Interviewer: The target is the CRISPR-associated endoribonuclease Cas2 from Desulfovibrionaceae: MFMSKITRHLIAYDISCDKERYKVSKILEGFGFRVQESVFECDLTTQLKGRLIAKLEHLQIETGFVSIYPLGSHKPKDIGNAPPRINENYSFVI

The starting binder is a nanobody, numbered sequentially along its chain: QVQLQESGGGLVQAGGSLRLSCAASGQISSIKAMGWFRQAPGKEREFVALILRRSGRTYYADSVQGRFTISRDNAETTVYLQMNSLKPEDTAVYYCAAAKFLIHGVGSPPDYWGQGTQVTVSS

In silico complex, binder last:
């Protein structure tokens, strides 16, 4: 079986319409974990990333942006009481 | 299906001002944002400013914040870039761009580009 490479992504949004923001948040919950109020970490293969992007495009967001940043292998530096990080070898597939 | 035409470029002295225009035509109802990028010789194209079509919210690169202002006409078919306090570092070809989706950072460049207009700022 072909195994796709998993890359950790930071996904942030800045959306002013409450309805749009809620819909984006719900899609992201299906792909990863919230780490800040409007920031998620998602471990994505190319296929999962394509599905995520297609779902976000379908929403036709008009009042802000969704930003998707690959993190590579760098571990974030946490200041304060941060929650445990998801193991980088996990992929959340539905 | 969307065409973008820039105008307003030219030669100006440092400290001067220029106003760029970008007229959109075609299937413009699909556009969620319009904006400006620029490319200096030997450098990569960089973001300058954009305006969201529905809300009118604006965004600027740090290098132009406070000096440049993006705006649009009432018909939302033309966007403008008012460039004040110009510096030689602002010398570049300026490109109008338009996007159908507001998703950033995934190698999803703007969907439409103009041909560019030269801005040259002399010292």
């Amino acid at each position: 079986m072909f195994m796709s490479k998993i890359t950790r992504h930071l996904i942030a949004y800045d959306i002013s319409c409450d309805k749009e923001r809620y819909k984006v948040s719900k899609i992201l919950e299906g792909f990863g974990f919230r780490v800040q109020e409007s920031v998620f970490e998602c471990d994505l293969t190319t296929q999962l990333k394509g599905r995520l992007i297609a779902k976000l495009e379908h929403l036709q967001i008009e009042t802000g942006f969704v930003s998707i940043y690959p993190l590579g292998s760098h571990k974030p530096k946490d200041i304060g009481n941060a929650p445990p990080r998801i193991n980088e070898n996990y992929s959340f597939v539905i | 299906q969307v065409q973008l035409q820039e105008s307003g470029g030219g030669l100006v002295q440092a400290g001067g001002s220029l106003r760029l225009s970008c007229a959109a035509s075609g299937q413009i109802s699909s556009i969620k944002a319009m904006g400006w990028f620029r490319q200096a010789p030997g450098k990569e194209r960089e973001f300058v400013a954009l305006i969201l079509r529905r809300s009118g919210r604006t965004y600027y690169a740090d290098s132009v914040q406070g000096r440049f202002t993006i705006s649009r006409d009432n018909a939302e078919t033309t966007v403008y870039l008012q460039m004040n306090s110009l510096k030689p570092e602002d010398t570049a070809v300026y490109y109008c761009a338009a996007a159908k989706f507001l998703i950033h950072g995934v190698g999803s460049p703007p969907d439409y580009w103009g041909q560019g207009t030269q801005v040259t700022v002399s010292s």

How does it sit?

Designer: Its CDR3 runs along a target strand, with Leu102 and His104 making backbone hydrogen bonds to target Val66 and, for His104, Ile68. Binder Phe101 and Ile103 lean on a neighboring helix, while CDR2 covers target Phe65 and forms salt bridges to target Asp14 and Glu62. Every structure and binding outcome here is a prediction from modeling, not a measurement.

Interviewer: What happens with binder Ile103 to Leu?

Designer: Predicted affinity decreases. Ile103 rests against the target helix at Leu56 and Glu57, and the variant has no reliable pose. Leucine is equally hydrophobic but branches farther from the backbone, so shape may matter here.

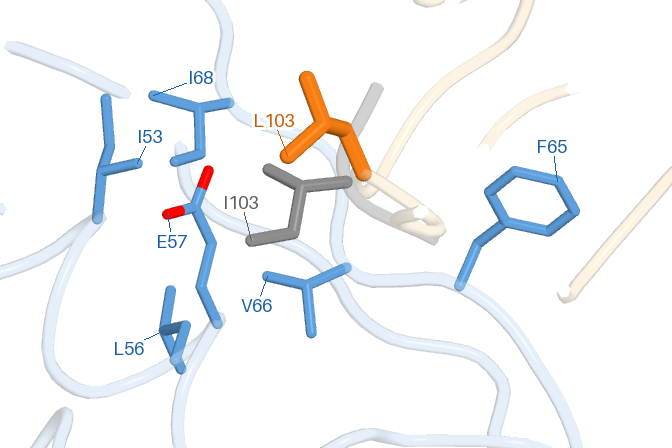
Ile103 to Leu overlaid on the earlier pose near target Leu56 and Glu57, with the old side chain gray, the new one orange and target residues blue. Only one of the repeated predictions is pictured each time, with dashes for its possible hydrogen bonds; the discussion ignores those that don't recur across predictions.

Interviewer: And Arg54 to Ile, in CDR2?

Designer: The predicted effect is negative. Arg54 lies against target Glu62 and forms a salt bridge with it. The variant's placement is uncertain, but isoleucine cannot pair with a carboxylate, which probably explains the loss.

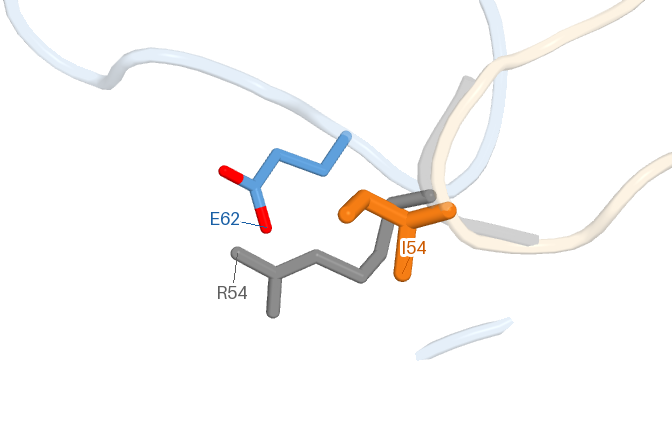
Arg54 to Ile beside target Glu62.

Interviewer: What about Leu52 to Asn, Arg54 to Lys and His104 to Trp together?

Designer: That variant is predicted to destabilize the complex. Binder Leu52 and His104 both touch target Phe65. Asparagine offers that ring less hydrophobic surface, tryptophan may crowd the strand, and lysine keeps the charge for target Glu62 with less reach. No clear pose emerges to separate these possibilities.

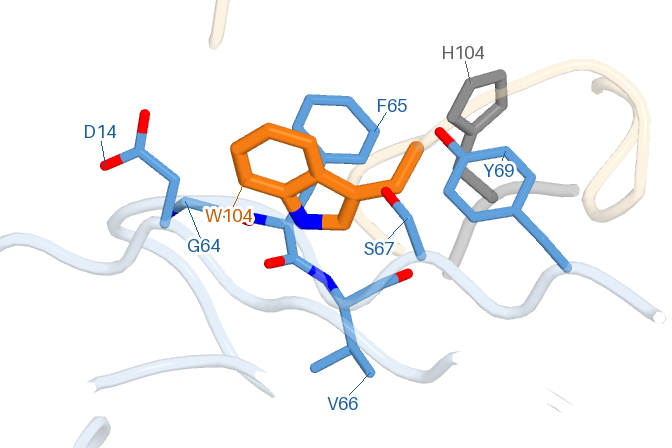
His104 to Trp overlaid on the earlier pose near target Phe65, Val66 and Ser67.

Interviewer: How does Phe101 to Leu fare?

Designer: Predicted affinity goes down. The phenylalanine lies on target Glu57 in the helix. Where leucine would sit is unresolved, though a flat ring may cover that surface better than a smaller, branched chain.

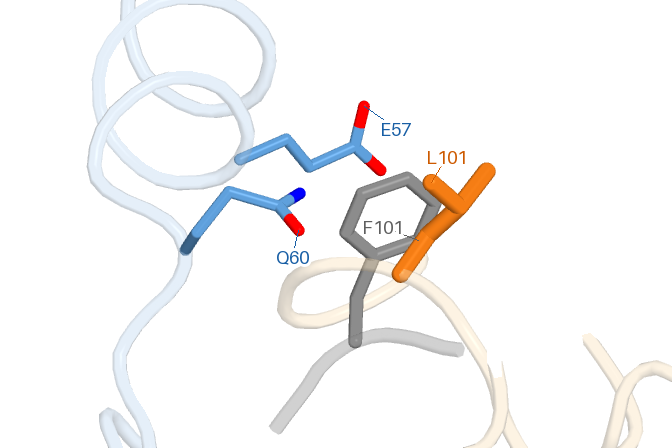
Phe101 to Leu overlaid on the earlier pose beside target Glu57 and Gln60.

Interviewer: Take Phe101 to Asp, Leu102 to Ile and His104 to Glu.

Designer: The predicted effect is negative, with no dependable pose. Aspartate would put a negative charge beside target Glu57. The other edits alter both residues that pair with the target strand, including Leu102, which fits against target Glu62, Gly64 and Phe65. Any of them could be responsible.

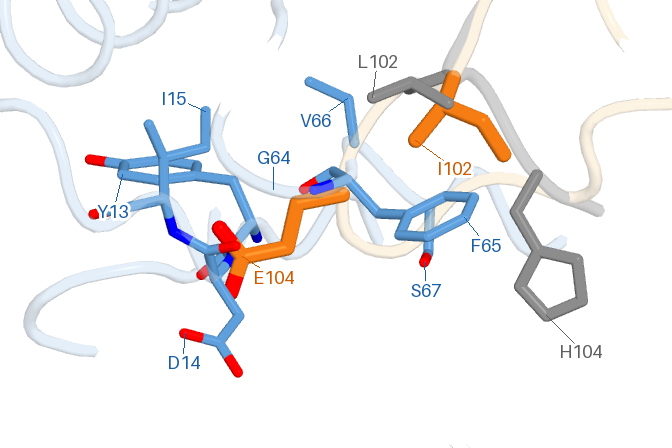
His104 to Glu and Leu102 to Ile overlaid on the earlier pose near target Gly64, Phe65 and Val66.

Interviewer: And Phe101 to Asn, Leu102 to Ile and Gly105 to Leu?

Designer: This combination is predicted to destabilize the complex. Gly105 only grazes target Ile68 and Pro70, so leucine might add contact. However, the variant also removes the ring over target Glu57 and reshapes the side chain against target Phe65. Its placement is too uncertain to judge the edits individually.

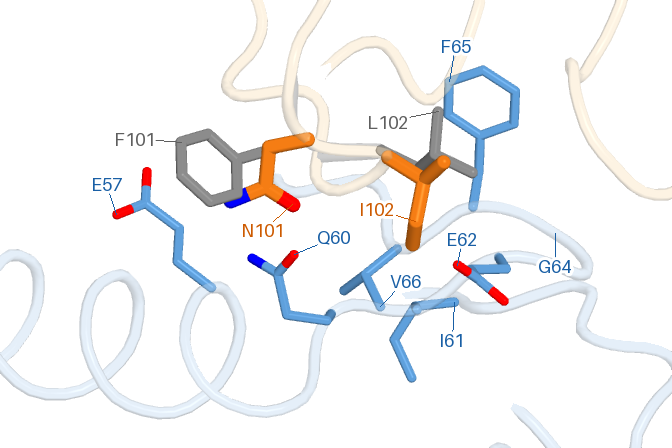
Leu102 to Ile and Phe101 to Asn overlaid on the earlier pose near target Glu57, Glu62 and Phe65.

Interviewer: What comes of Arg54 to Ser, Arg57 to Ser and His104 to Gly?

Designer: Predicted affinity decreases. The arginines form the salt bridges to target Glu62 and Asp14, which serine cannot replace. Glycine also gives up the histidine's hydrogen bond to target Ser67 and may loosen the loop. The model finds no convincing arrangement.

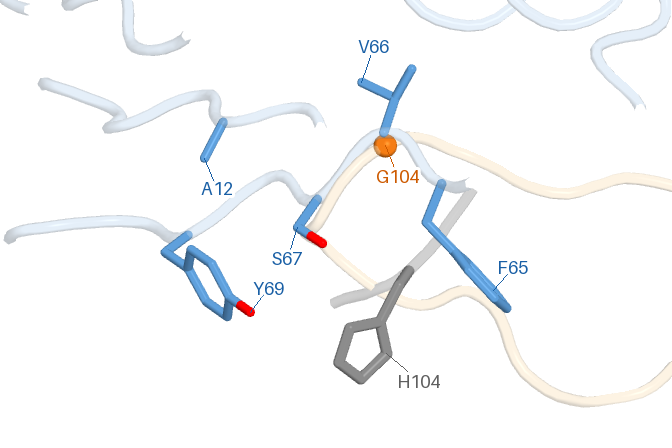
His104 to Gly overlaid on the earlier pose near target Phe65, Val66 and Ser67.

Interviewer: What does Tyr59 to Leu do?

Designer: Its predicted effect is negative. Tyr59 is among the CDR2 residues covering target Phe65. The new contacts are uncertain, but leucine is shorter and may be a poor substitute for one aromatic ring meeting another.

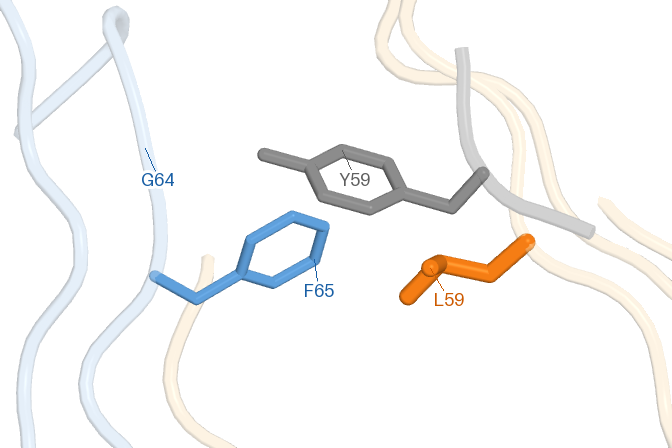
Tyr59 to Leu beside target Gly64 and Phe65.

Interviewer: Consider Leu52 to Ser, Arg54 to Leu and Leu102 to Val.

Designer: Together they are predicted to destabilize the complex. Two leucines touching target Phe65 become smaller, and a charge paired with target Glu62 disappears. Both losses are plausible causes, though there is no trustworthy pose to check.

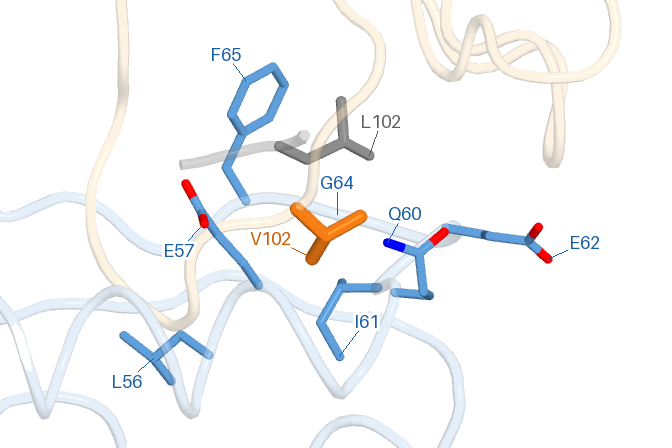
Leu102 to Val overlaid on the earlier pose near target Glu62, Gly64 and Phe65.

Interviewer: And Leu102 to His alone?

Designer: Predicted affinity falls. Leucine nestles against target Glu62, Gly64 and Phe65 while its backbone bonds to target Val66. Histidine has the same backbone, so its flat, polar side chain presumably fits poorly, although the variant cannot be placed with confidence.

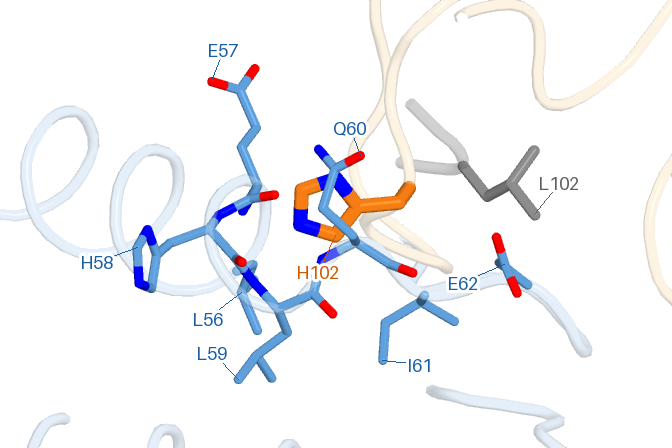
Leu102 to His overlaid on the earlier pose near target Gln60, Ile61 and Glu62.

Interviewer: What about Arg57 to Lys, Phe101 to Tyr and Gly105 to Tyr?

Designer: The predicted effect is strongly positive, and this becomes the parent sequence. Where glycine hardly made contact, Tyr105 lies against target His9, Lys49, Ile68 and Pro70 and hydrogen-bonds to His9. Binder Val106 gains a backbone bond to target Ile68, extending the strand pairing.

Tyr101 still rests on target Glu57, while Lys57 only brushes target Asp14, and binder His104 loses its bond to target Ser67. Filling the space at 105 looks the likeliest source of the gain, but the edits arrive together.

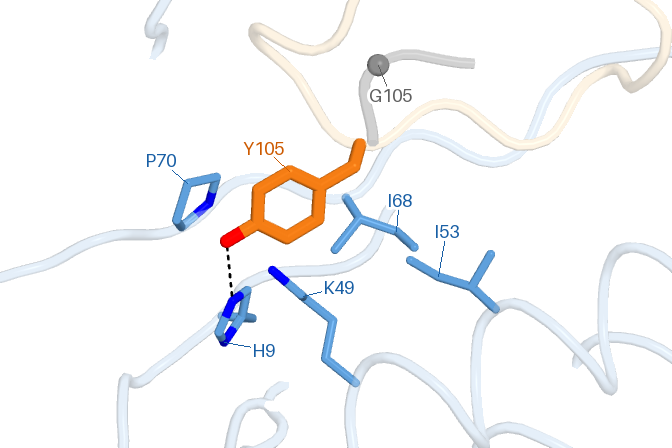
Gly105 to Tyr among target His9, Lys49, Ile53, Ile68 and Pro70.

Interviewer: From there, what about Leu102 to Ile, His104 to Asp and Tyr105 to Leu?

Designer: Predicted affinity decreases sharply, and no reliable pose remains. Leucine at 105 cannot make the tyrosine's hydrogen bond to target His9. The other edits change the residues paired with target Val66 and Ile68, and aspartate generally suits strands poorly, so the damage may be shared.

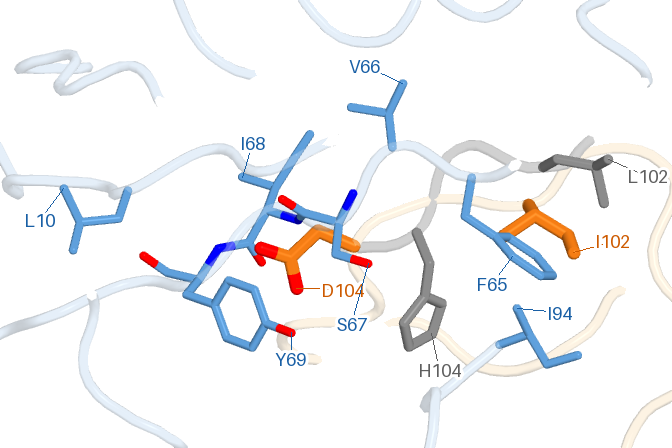
Leu102 to Ile and His104 to Asp overlaid on the earlier pose near target Phe65, Val66 and Ile68.

Interviewer: How does Ala99 to Leu fare?

Designer: It is predicted to stabilize the complex greatly, and it joins the parent sequence. Alanine has no consistent target contact, whereas leucine reaches target Phe65, apparently completing the hydrophobic cluster around that ring. The framework also engages, with binder Phe37 and Arg45 meeting target Tyr90 and binder Glu44 meeting target Asn89. This gain belongs to a single edit.

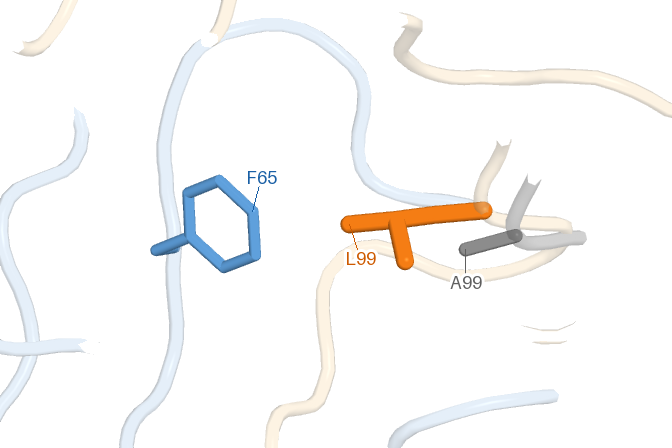
Ala99 to Leu beside target Phe65.

Interviewer: And now Leu102 to Ile, His104 to Glu and Tyr105 to Leu?

Designer: The predicted effect is strongly negative. In this parent sequence, His104 touches target Phe65, Ser91 and Phe92, a largely aromatic setting that may disfavor a carboxylate. Leu102's fit along the strand and Tyr105's bond to target His9 are also at stake. With the pose unresolved, no one edit can be blamed.

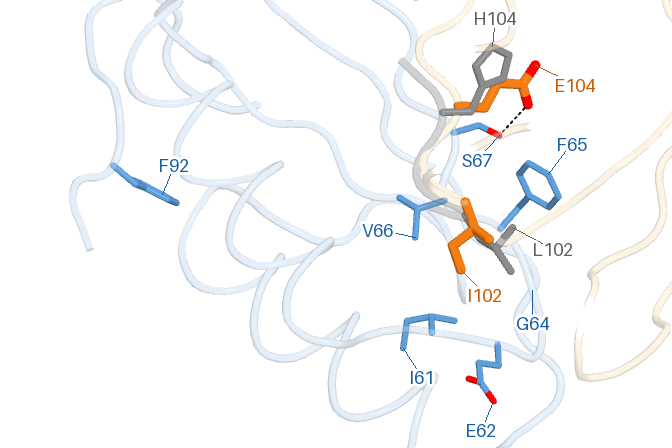
His104 to Glu and Leu102 to Ile near target Phe65, Val66 and Phe92.

Interviewer: What happens with Tyr101 to Arg?

Designer: Predicted affinity drops steeply. Arginine keeps the contact with target Glu57 and even adds a salt bridge, but the binder shifts. CDR2 gains hydrogen bonds to target Asp14, Ser16 and Glu62, while binder Lys32 loses its salt bridge to target Glu62, and the Phe37 and Glu44 framework contacts disappear. An exposed ion pair may not repay losing the ring and the earlier pose.

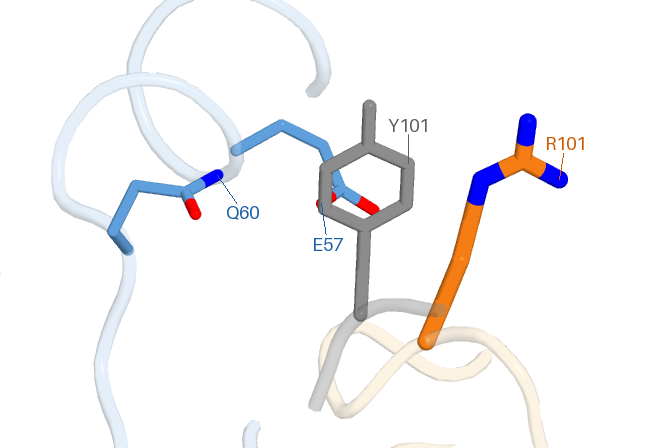
Tyr101 to Arg beside target Glu57 and Gln60.

Interviewer: Take Ser55 to Val, Tyr101 to Phe and His104 to Ser.

Designer: Predicted affinity increases, and all three edits enter the parent sequence. Ser55 only skims target Glu62, whereas valine settles against target Thr63. Phe101 keeps a ring on target Glu57. Ser104 retains the contact with target Phe65 and both backbone bonds, so that pairing does not require histidine.

The pose shifts, bringing binder Leu52 onto target Thr63 and Val106 onto target Pro70, while some contacts with target Tyr90 and Phe92 are lost. Closer packing at Thr63 may help, but no edit is isolated.

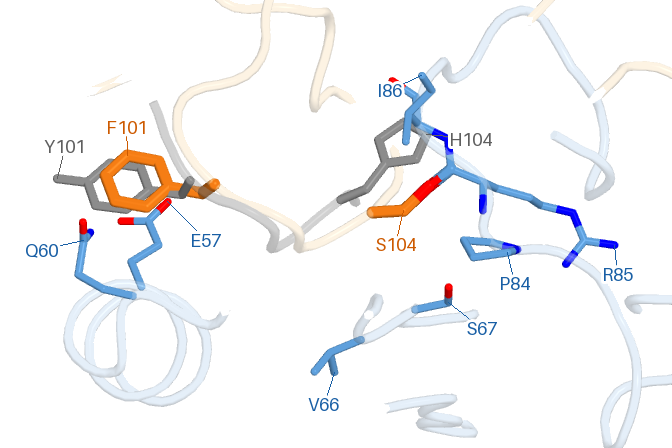
His104 to Ser and Tyr101 to Phe near target Glu57, Val66 and Ser67.

Interviewer: What about Leu52 to Pro, Arg54 to Glu and Ser104 to Gly?

Designer: They are predicted to destabilize the complex severely. Glutamate would face target Glu62 with a like charge, proline could distort CDR2 where leucine covers target Thr63 and Phe65, and glycine may slacken the strand pairing. These remain inferences, since the model settles on no pose.

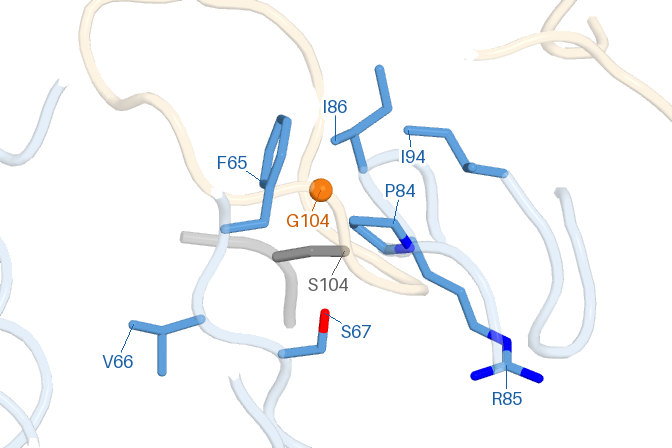
Ser104 to Gly overlaid on the earlier pose near target Phe65, Val66 and Ser67.

Interviewer: Which design comes out best overall?

Designer: The one carrying Ser55 to Val, Arg57 to Lys, Ala99 to Leu, His104 to Ser and Gly105 to Tyr, with position 101 back at phenylalanine. Its predicted affinity is far above the start's, and its interface is modeled with confidence.

Its sequence is: QVQLQESGGGLVQAGGSLRLSCAASGQISSIKAMGWFRQAPGKEREFVALILRRVGKTYYADSVQGRFTISRDNAETTVYLQMNSLKPEDTAVYYCAALKFLISYVGSPPDYWGQGTQVTVSS

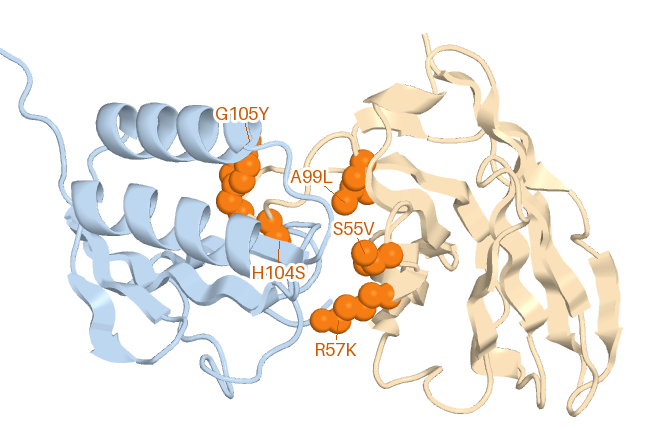
The whole final complex, with the target pale blue, the binder pale orange and side chains that differ from the start as orange spheres.

Interviewer: So what does this target want from a binder?

Designer: The predictions favor a CDR3 that pairs through its backbone with target Val66 and Ile68, using leucine at 102 and accepting serine at 104. They favor hydrophobic cover for target Phe65 from binder Leu50, Leu52, Tyr59, Leu102 and the added Leu99. The helix suits Ile103 and an aromatic ring at 101. In the best design, Tyr105 rests on target Ile53 and Ile68, and Val55 on target Thr63, though both arrive alongside other edits.

Positive charges belong at the acidic edge, with binder Lys32 and Arg54 at target Glu62, and Lys57 bridging to target Asp14 in the final model. The predictions argue against a hydrophobic residue at 54, histidine at 102, leucine at 59, 101 or 103, and arginine at 101 despite its salt bridge. Acidic residues or glycine at 104 also look risky, though that evidence comes only from combined edits.